The target is a pathogenicity island protein from Mammaliicoccus: MECTKVHKQLRQIGMLTGIEDEMYMFAISHVSTIYLELKDGKWHCWRERYQVDKPTDIKLISSDSDFNTVKREMKKYIDYCNKYWNTK

The starting antibody Fv, with its heavy (H:) and light (L:) chains each numbered sequentially, is: VH: EVQLVESGGGLVQPGGSLRLSCAASGFTFSDYNMTWVRQAPGKGLEWIGYINSDGSRTYYASWAKSRSTISRDTSKNTVYLQMGSLRAEDMAVYYCARINAELLGALDAWGQGTTVTVSS VL: AIRMTQSPSSFSASTGDRVTITCQASESIGQFLSWYQQKPGKAPKLLIYYASKLQSGVPSRFSGSGSGTDFTLTISSLQPEDFATYYCAQSLGPSAIFIVFGGGTKVEIK

Modelled complex:
Amino acid sequence: MECTKVHKQLRQIGMLTGIEDEMYMFAISHVSTIYLELKDGKWHCWRERYQVDKPTDIKLISSDSDFNTVKREMKKYIDYCNKYWNTK
Amino acid sequence: EVQLVESGGGLVQPGGSLRLSCAASGFTFSDYNMTWVRQAPGKGLEWIGYINSDGSRTYYASWAKSRSTISRDTSKNTVYLQMGSLRAEDMAVYYCARINAELLGALDAWGQGTTVTVSS
Amino acid sequence: AIRMTQSPSSFSASTGDRVTITCQASESIGQFLSWYQQKPGKAPKLLIYYASKLQSGVPSRFSGSGSGTDFTLTISSLQPEDFATYYCAQSLGPSAIFIVFGGGTKVEIK
Repeated sequence: MECTKVHKQLRQIGMLTGIEDEMYMFAISHVSTIYLELKDGKWHCWRERYQVDKPTDIKLISSDSDFNTVKREMKKYIDYCNKYWNTK
Repeated sequence: EVQLVESGGGLVQPGGSLRLSCAASGFTFSDYNMTWVRQAPGKGLEWIGYINSDGSRTYYASWAKSRSTISRDTSKNTVYLQMGSLRAEDMAVYYCARINAELLGALDAWGQGTTVTVSS
Repeated sequence: AIRMTQSPSSFSASTGDRVTITCQASESIGQFLSWYQQKPGKAPKLLIYYASKLQSGVPSRFSGSGSGTDFTLTISSLQPEDFATYYCAQSLGPSAIFIVFGGGTKVEIK
């Protein structure tokens, strides 16, 4: 519905909608997931990685009120992860 | 043994509110994300919301967001669901469940549920 | 948002039958799909996680398969205690921040 430009761009990257207009996600691997959240006019992007017998590892990727800035940093991180694991 | 026990259900009037509790035992409560799920009579399972292990993040289904609050108290090993503005469609069995990241997000422990009945 | 469609909604079967239940996601969810069994008056019980992995204590007659959008739960030889309702659920990622259940499949004794 109100997923016009942002939603379309996120779908093009392969992001899934978790909560409409609030939370999107992309599974990097079976243990790592990227989250993208809109909260108080700012976009927040982070990665969570499950670890055995340790707290979940959280990496902040980008946080900005400008969607295109966060989208760019998120896409760079996804592309890095794909290249890293494909060469290993 | 891992156990989850919901309580606080009962009969409420339309427009009323409830506070449900989910007492956890048999595991390190502070290590786990938790979720609430409900089931109306004769219907399927419906996700309500989520709270992460330290309680710093909560997320809700869109229908629940305006009138629900999930919280947790590590000292009591308890998760709470507060719901207001109750309606007939809120009549259901309410379950809490443990999210197991080792099982890649599966709900590996469920309580037996607490029943909420909304009178006319 | 992601939708999960289960089929059939119900069916009758006999002890010893091979039973197959399907679940479709509206978007690819990889293998982040779990299966739950629920008997009348009881809480759901985890059977399968990550599409195909058997939960501890679950009999080996249960198996799961699929990836992406199409998933199957199979009971190789139906037992009397298997008459129940089965639910699939997606919970993308180990944190399972949001969960979507299928509508359920009721397996009844013929």

Every structure and outcome here is predicted by computation, not measured.

Q: Does H:L104T help or hurt predicted binding?

A: Neither. The leucine in CDR-H3 rests against target H30, and the smaller, more polar threonine does the same, which suggests that this contact does not need a full leucine. The starting design remains the parent, the best design so far and the one from which the next mutant is made.

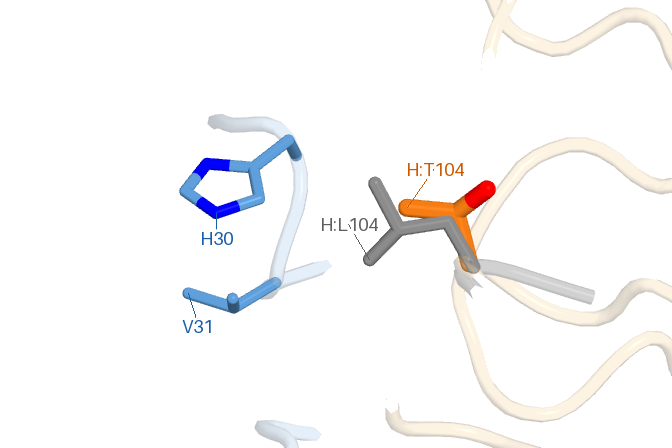
H:L104T is shown beside target H30 and V31, with the old side chain in gray, the new one in orange and target residues in blue. The close-ups each come from a single predicted structure, whose polar contacts are dashed; a bond that most other predictions lack is treated as absent in the text.

Q: If the L:F98E mutant were made, would it lose grip on the target?

A: Yes, its predicted grip would loosen greatly. The phenylalanine in CDR-L3 covers target G18, I19, M23 and M25, a largely nonpolar patch. With glutamate there, the antibody cannot be placed reliably on the target. Burying a charge among these residues is probably costly, and the edit is dropped.

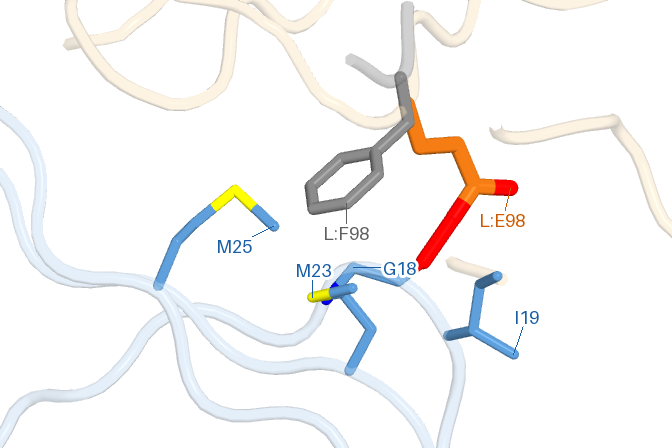
L:F98E is shown with target G18, I19, M23 and M25.

Q: Is predicted binding preserved, improved or reduced following H:R57S together with L:F98H?

A: Reduced. In the parent, H:R57 in CDR-H2 lies against target W46, while L:F98 covers the nonpolar patch. The mutant has no dependable binding arrangement, so its contacts are unknown. Serine may be too short to reach the tryptophan and histidine too polar for the patch, but their effects cannot be separated. Neither edit is kept.

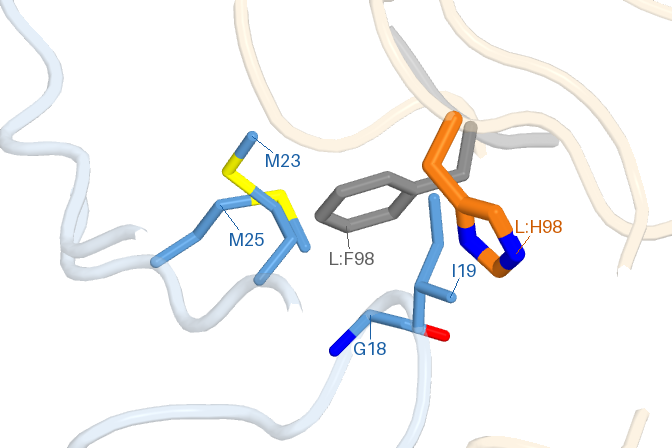
L:F98H is shown with target G18, I19, M23 and M25.

Q: In brief, what do L:L92I and L:F98L together mean for binding?

A: Enhanced binding is predicted. Both edits are in CDR-L3 and keep it hydrophobic. L:I92 touches target L16 and M25, as the leucine does, while L:L98 retains target G18, I19 and M23 but gives up M25. Nearby, L:E27 in CDR-L1 gains hydrogen bonds to the backbone and side chain of target T17. The reshaped loop may seat the light chain better, though this mutant cannot show which edit is responsible. It becomes the parent, with both edits carried forward.

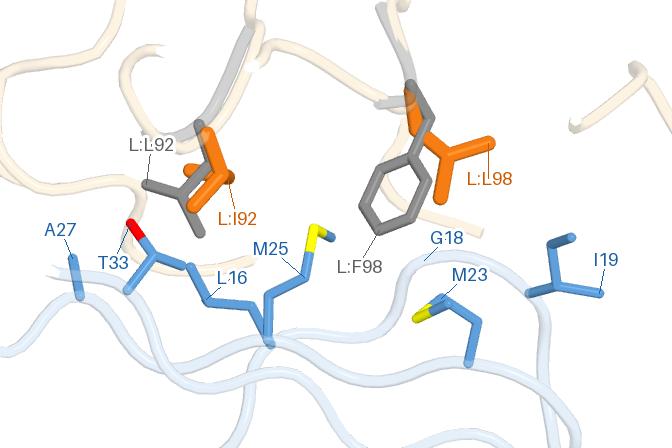
L:L92I and L:F98L are shown among target L16, G18, I19, M23 and M25.

Q: With L:F32T, would the binder hold the target more firmly?

A: No, much less firmly, according to the prediction. The phenylalanine in CDR-L1 presses against target A27 and H30, whereas threonine makes no lasting contact. The hydrogen bonds from L:E27 to target T17 also disappear. Threonine seems too short to fill the space the ring occupies, and the parent is unchanged.

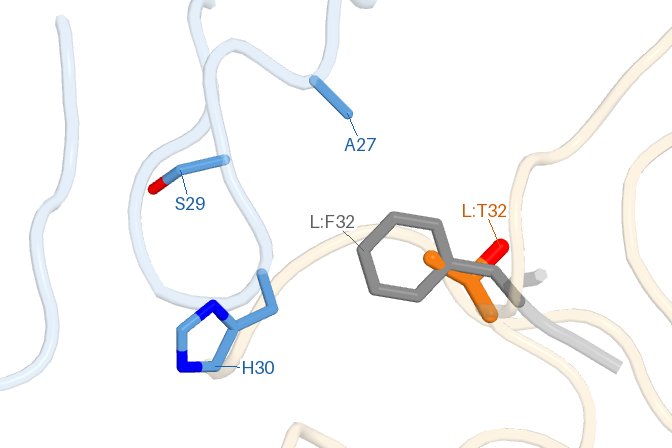
L:F32T is shown near target A27, S29 and H30.

Q: Which label fits L:I29L combined with L:S95P: beneficial, detrimental or neutral?

A: Strongly detrimental to predicted binding. In the parent, L:I29 in CDR-L1 only grazes target L16, and L:S95 in CDR-L3 hydrogen-bonds to target E48. How the mutant would sit is uncertain. Proline removes the bonding hydroxyl and restricts the backbone, a plausible cause, but the leucine may contribute too. Both edits are set aside.

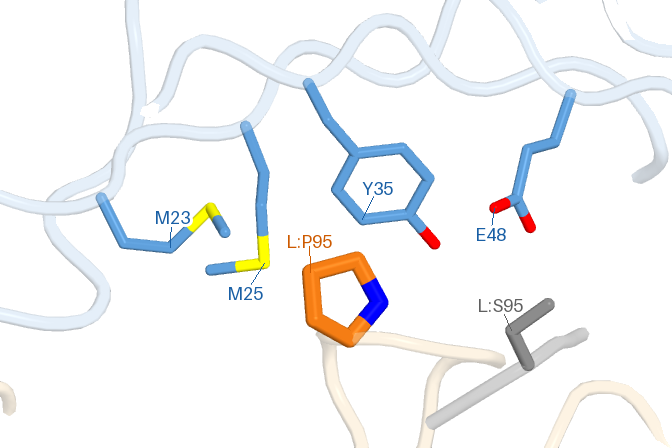
L:S95P is overlaid on the parent's pose, with target M23, M25, Y35 and E48.

Q: Is L:I97Q expected to help or hurt?

A: It hurts predicted binding badly. The isoleucine in CDR-L3 leans on target Y35. Glutamine keeps that contact and adds a hydrogen bond to target E48, and L:S95 gains one to target Y35, while L:E27 loses its bonds to target T17. The new bonds may not repay the cost of drawing an amide out of water, though the contacts alone do not explain so large a drop. The parent keeps its isoleucine.

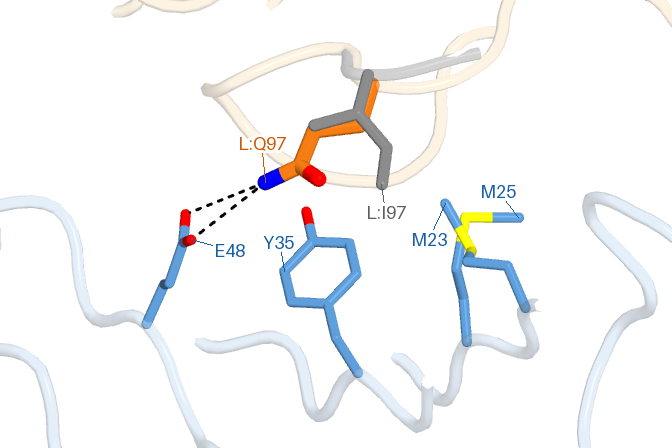
L:I97Q is shown with target M23, M25, Y35 and E48.

Q: Would an L:I29F mutant lose grip on the target?

A: Yes, its modelled grip is far looser. Where the isoleucine in CDR-L1 just brushes target L16, phenylalanine lies against both L16 and M25, and the backbone of L:I92 gains a hydrogen bond to target Y35. However, H:L104 loses target H30, and L:E27 no longer bonds to target T17. The larger ring may win local contact by disturbing the fit elsewhere. The edit is not kept.

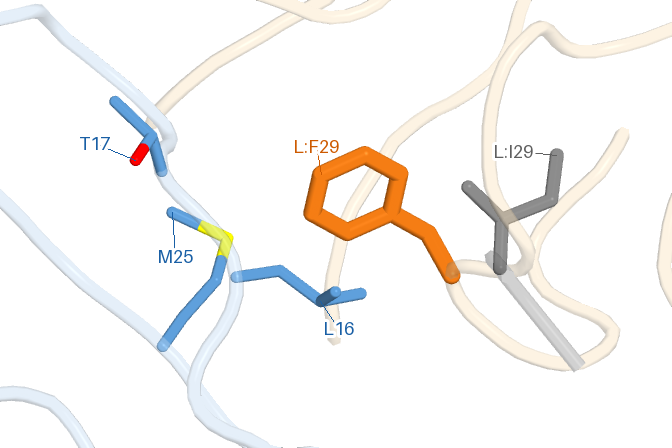
L:I29F is shown beside target L16, T17 and M25.

Q: Following H:E102Y, is binding preserved, improved or reduced?

A: Reduced, in the prediction. The glutamate in CDR-H3 touches target Y50 and sits near the like charge of target D53. Tyrosine removes that repulsion and reaches target V52 as well as Y50, but the antibody shifts, and L:F32 and L:Y50 both come away from target H30. Those losses probably outweigh the local gain, and the parent stands.

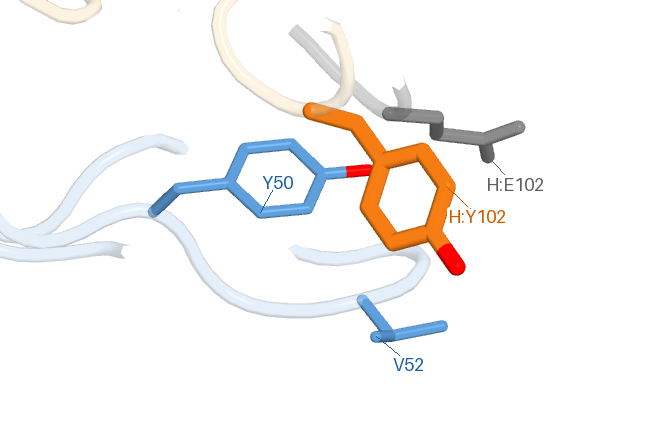
H:E102Y is shown with target Y50 and V52.

Q: How would you summarise the binding consequence of H:Y59S?

A: Reduced binding is expected. The tyrosine in CDR-H2 lies against target M23 and E37 and hydrogen-bonds to the latter, while serine scarcely reaches M23. Elsewhere, L:I2 gains contact and a backbone hydrogen bond with target T17, and the L:I92 backbone bonds to target Y35. These apparently cannot replace a ring that both fills space and carries a hydroxyl out to the glutamate. The tyrosine stays.

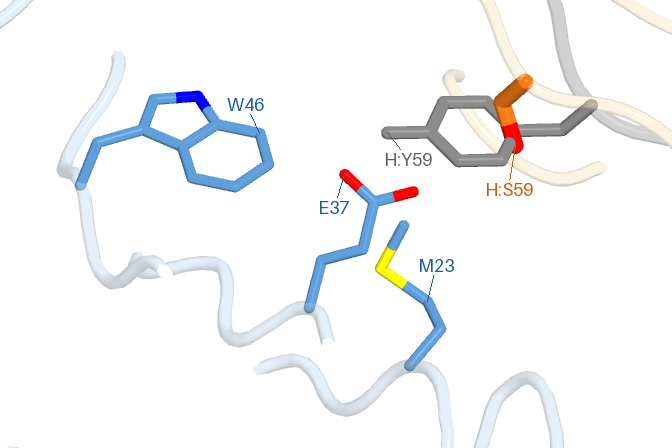
H:Y59S is shown near target M23, E37 and W46.

Q: Given both H:L104P and L:S52D, would the binder hold on more firmly?

A: No, it is predicted to hold less firmly. Proline in CDR-H3 keeps the leucine's contact with target H30, and neither serine nor aspartate at the CDR-L2 position touches the target consistently. L:P94 gains contact with target H30, while L:E27 loses its bond to the backbone of target T17. These small changes do not clearly explain the result or single out either edit. Neither is carried forward.

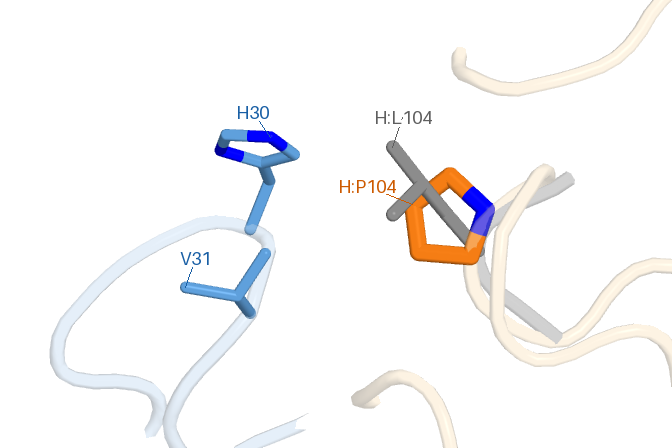
H:L104P is shown beside target H30 and V31.

Q: Is H:A101P best called beneficial, detrimental or neutral?

A: Beneficial, as computed. Alanine and proline at this CDR-H3 position both sit against target Y50, so the contacts offer no explanation. One possibility is that the proline ring steadies the loop in a shape suited to the tyrosine. This mutant becomes the parent, adding H:A101P to L:L92I and L:F98L.

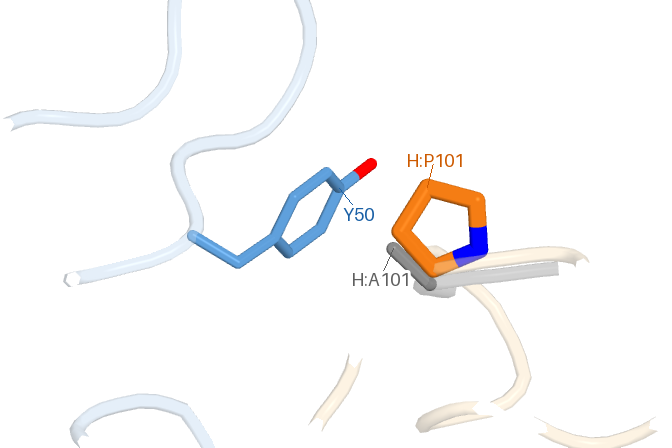
H:A101P is shown with target Y50.

Q: Does L:P94E help or hurt in the model?

A: It hurts greatly. The proline in CDR-L3 nestles against target V31 and Y50, and with glutamate no convincing complex emerges. The edit both frees the backbone and brings a charge to a mostly nonpolar contact, either of which could unsettle the loop. The parent retains its proline.

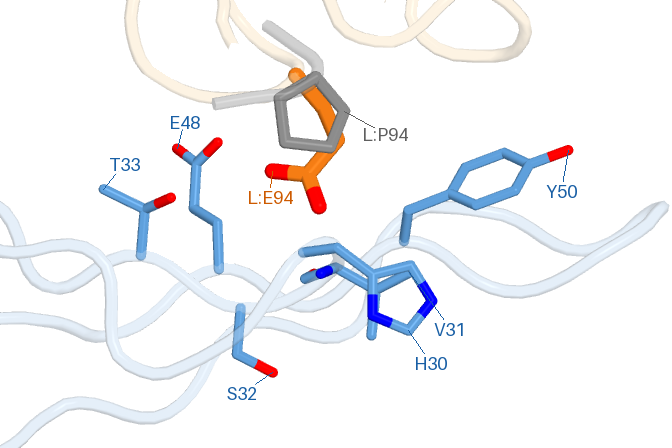
L:P94E is shown among target H30, V31, T33, E48 and Y50.

Q: If H:Y59H and L:E27S were made together, would the binder lose grip?

A: Yes, a much looser grip is predicted. Histidine in CDR-H2 still touches target M23 and hydrogen-bonds to target E37, but lacks the tyrosine's packing against that glutamate. In the current parent, L:E27 lies against target R11, forms a salt bridge with it and hydrogen-bonds to target T17. Serine loses all of this, and a new bond from H:E102 to target Y50 does not compensate. The light-chain loss looks larger, but neither edit is tested alone. Both are discarded.

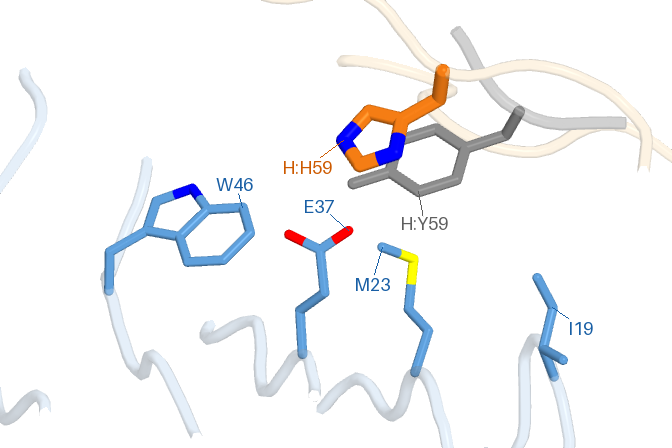
H:Y59H is shown with target I19, M23, E37 and W46.

Q: Does L:G93R leave binding preserved, improved or reduced?

A: Predicted binding is sharply reduced. The glycine in CDR-L3 makes only glancing contact with target T33, and the arginine mutant finds no well-defined position on the target. Little contact need not mean spare room: the loop may depend on glycine's small size or its unusual backbone angles. The parent is unchanged.

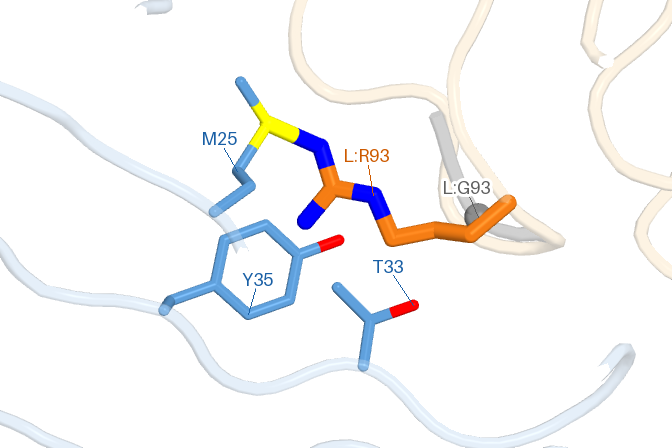
L:G93R is shown near target M25, T33 and Y35.

Q: What, in short, is the binding consequence of L:E27R with L:Y50K?

A: Greatly reduced binding is predicted. In the parent, L:E27 engages target R11 and T17, and L:Y50 in CDR-L2 rests on target H30. The mutant's placement is too uncertain to read contacts from. Arginine would presumably turn the attraction to target R11 into repulsion, and lysine takes an aromatic face away from the histidine, but their shares are unknown. Neither edit is kept.

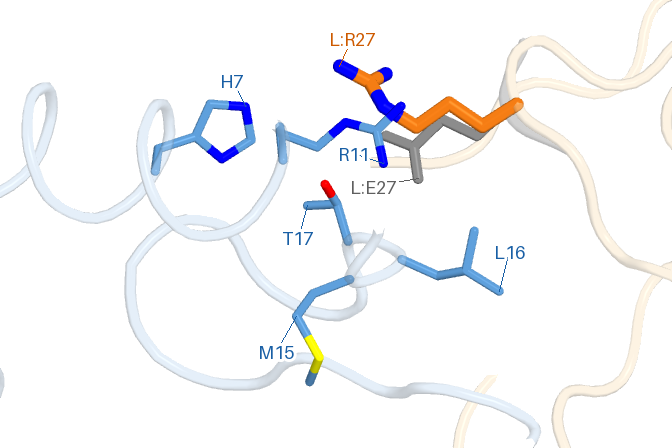
L:E27R is overlaid on the parent's pose, with target R11, M15, L16 and T17.

Q: Would the binder hold the target more firmly with L:L98F?

A: Yes, more firmly, by prediction. In this parent the CDR-L3 leucine touches target G18, I19 and M25. Restoring phenylalanine adds target M23, probably because the broader ring can span both methionines at once. This suggests that the earlier paired gain comes from L:L92I, although that edit is never tested alone and H:A101P is now present too. The mutant becomes the parent.

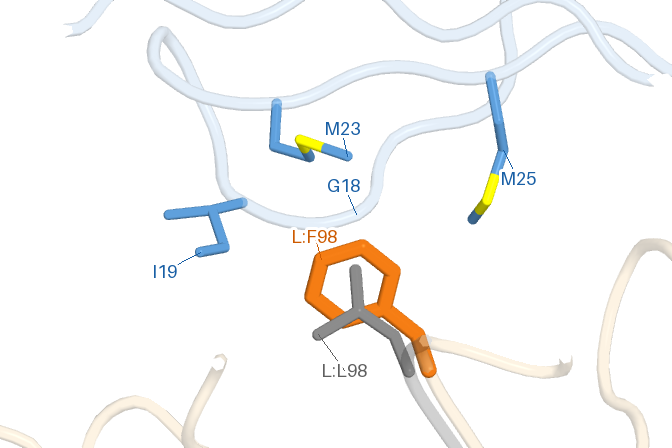
L:L98F is shown with target G18, I19, M23 and M25.

Q: Which design is best overall?

A: This last parent, which differs from the start only by H:A101P and L:L92I. It is predicted to bind far better than the starting design, and its interface is modelled with confidence.

Its sequence is: VH: EVQLVESGGGLVQPGGSLRLSCAASGFTFSDYNMTWVRQAPGKGLEWIGYINSDGSRTYYASWAKSRSTISRDTSKNTVYLQMGSLRAEDMAVYYCARINPELLGALDAWGQGTTVTVSS VL: AIRMTQSPSSFSASTGDRVTITCQASESIGQFLSWYQQKPGKAPKLLIYYASKLQSGVPSRFSGSGSGTDFTLTISSLQPEDFATYYCAQSIGPSAIFIVFGGGTKVEIK

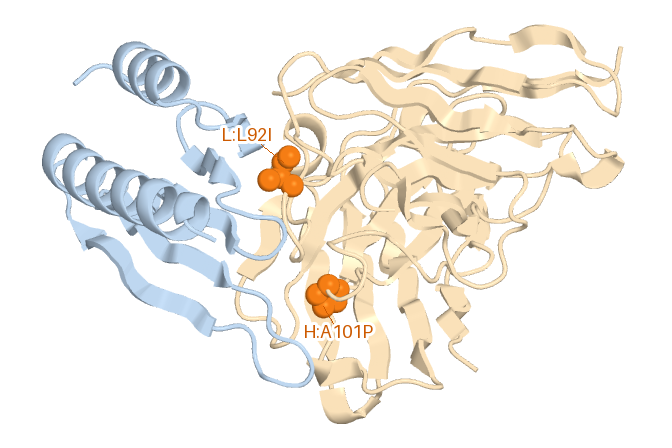
The whole final complex is shown with the target in pale blue, the binder in pale orange and the side chains of H:P101 and L:I92 as orange spheres.

Q: What does this target want from a binder?

A: The predictions favor a mostly nonpolar CDR-L3 that fits the target's strands closely. That means phenylalanine at L:98 over target G18, I19, M23 and M25, isoleucine at L:97 against target Y35, proline at L:94 against target V31 and Y50, and probably isoleucine at L:92 against target L16 and M25. Glycine is preferred to arginine at L:93, and the best design retains the bond from L:S95 to target E48.

Around that loop, they favor an aromatic ring at L:32 beside target A27 and H30, proline at H:101 against target Y50, and tyrosine at H:59 reaching target M23 and E37. H:104 accepts either leucine or threonine. Keeping L:E27 by target R11, L:Y50 on target H30 and H:R57 on target W46 also looks advisable, though the evidence comes only from paired edits.

The predictions disfavor charged or polar side chains at the nonpolar CDR-L3 contacts, and short side chains in place of the rings at L:32 and H:59. They also disfavor added aromatic bulk at L:29 or H:102, where new local contacts come with the loss of others around target H30.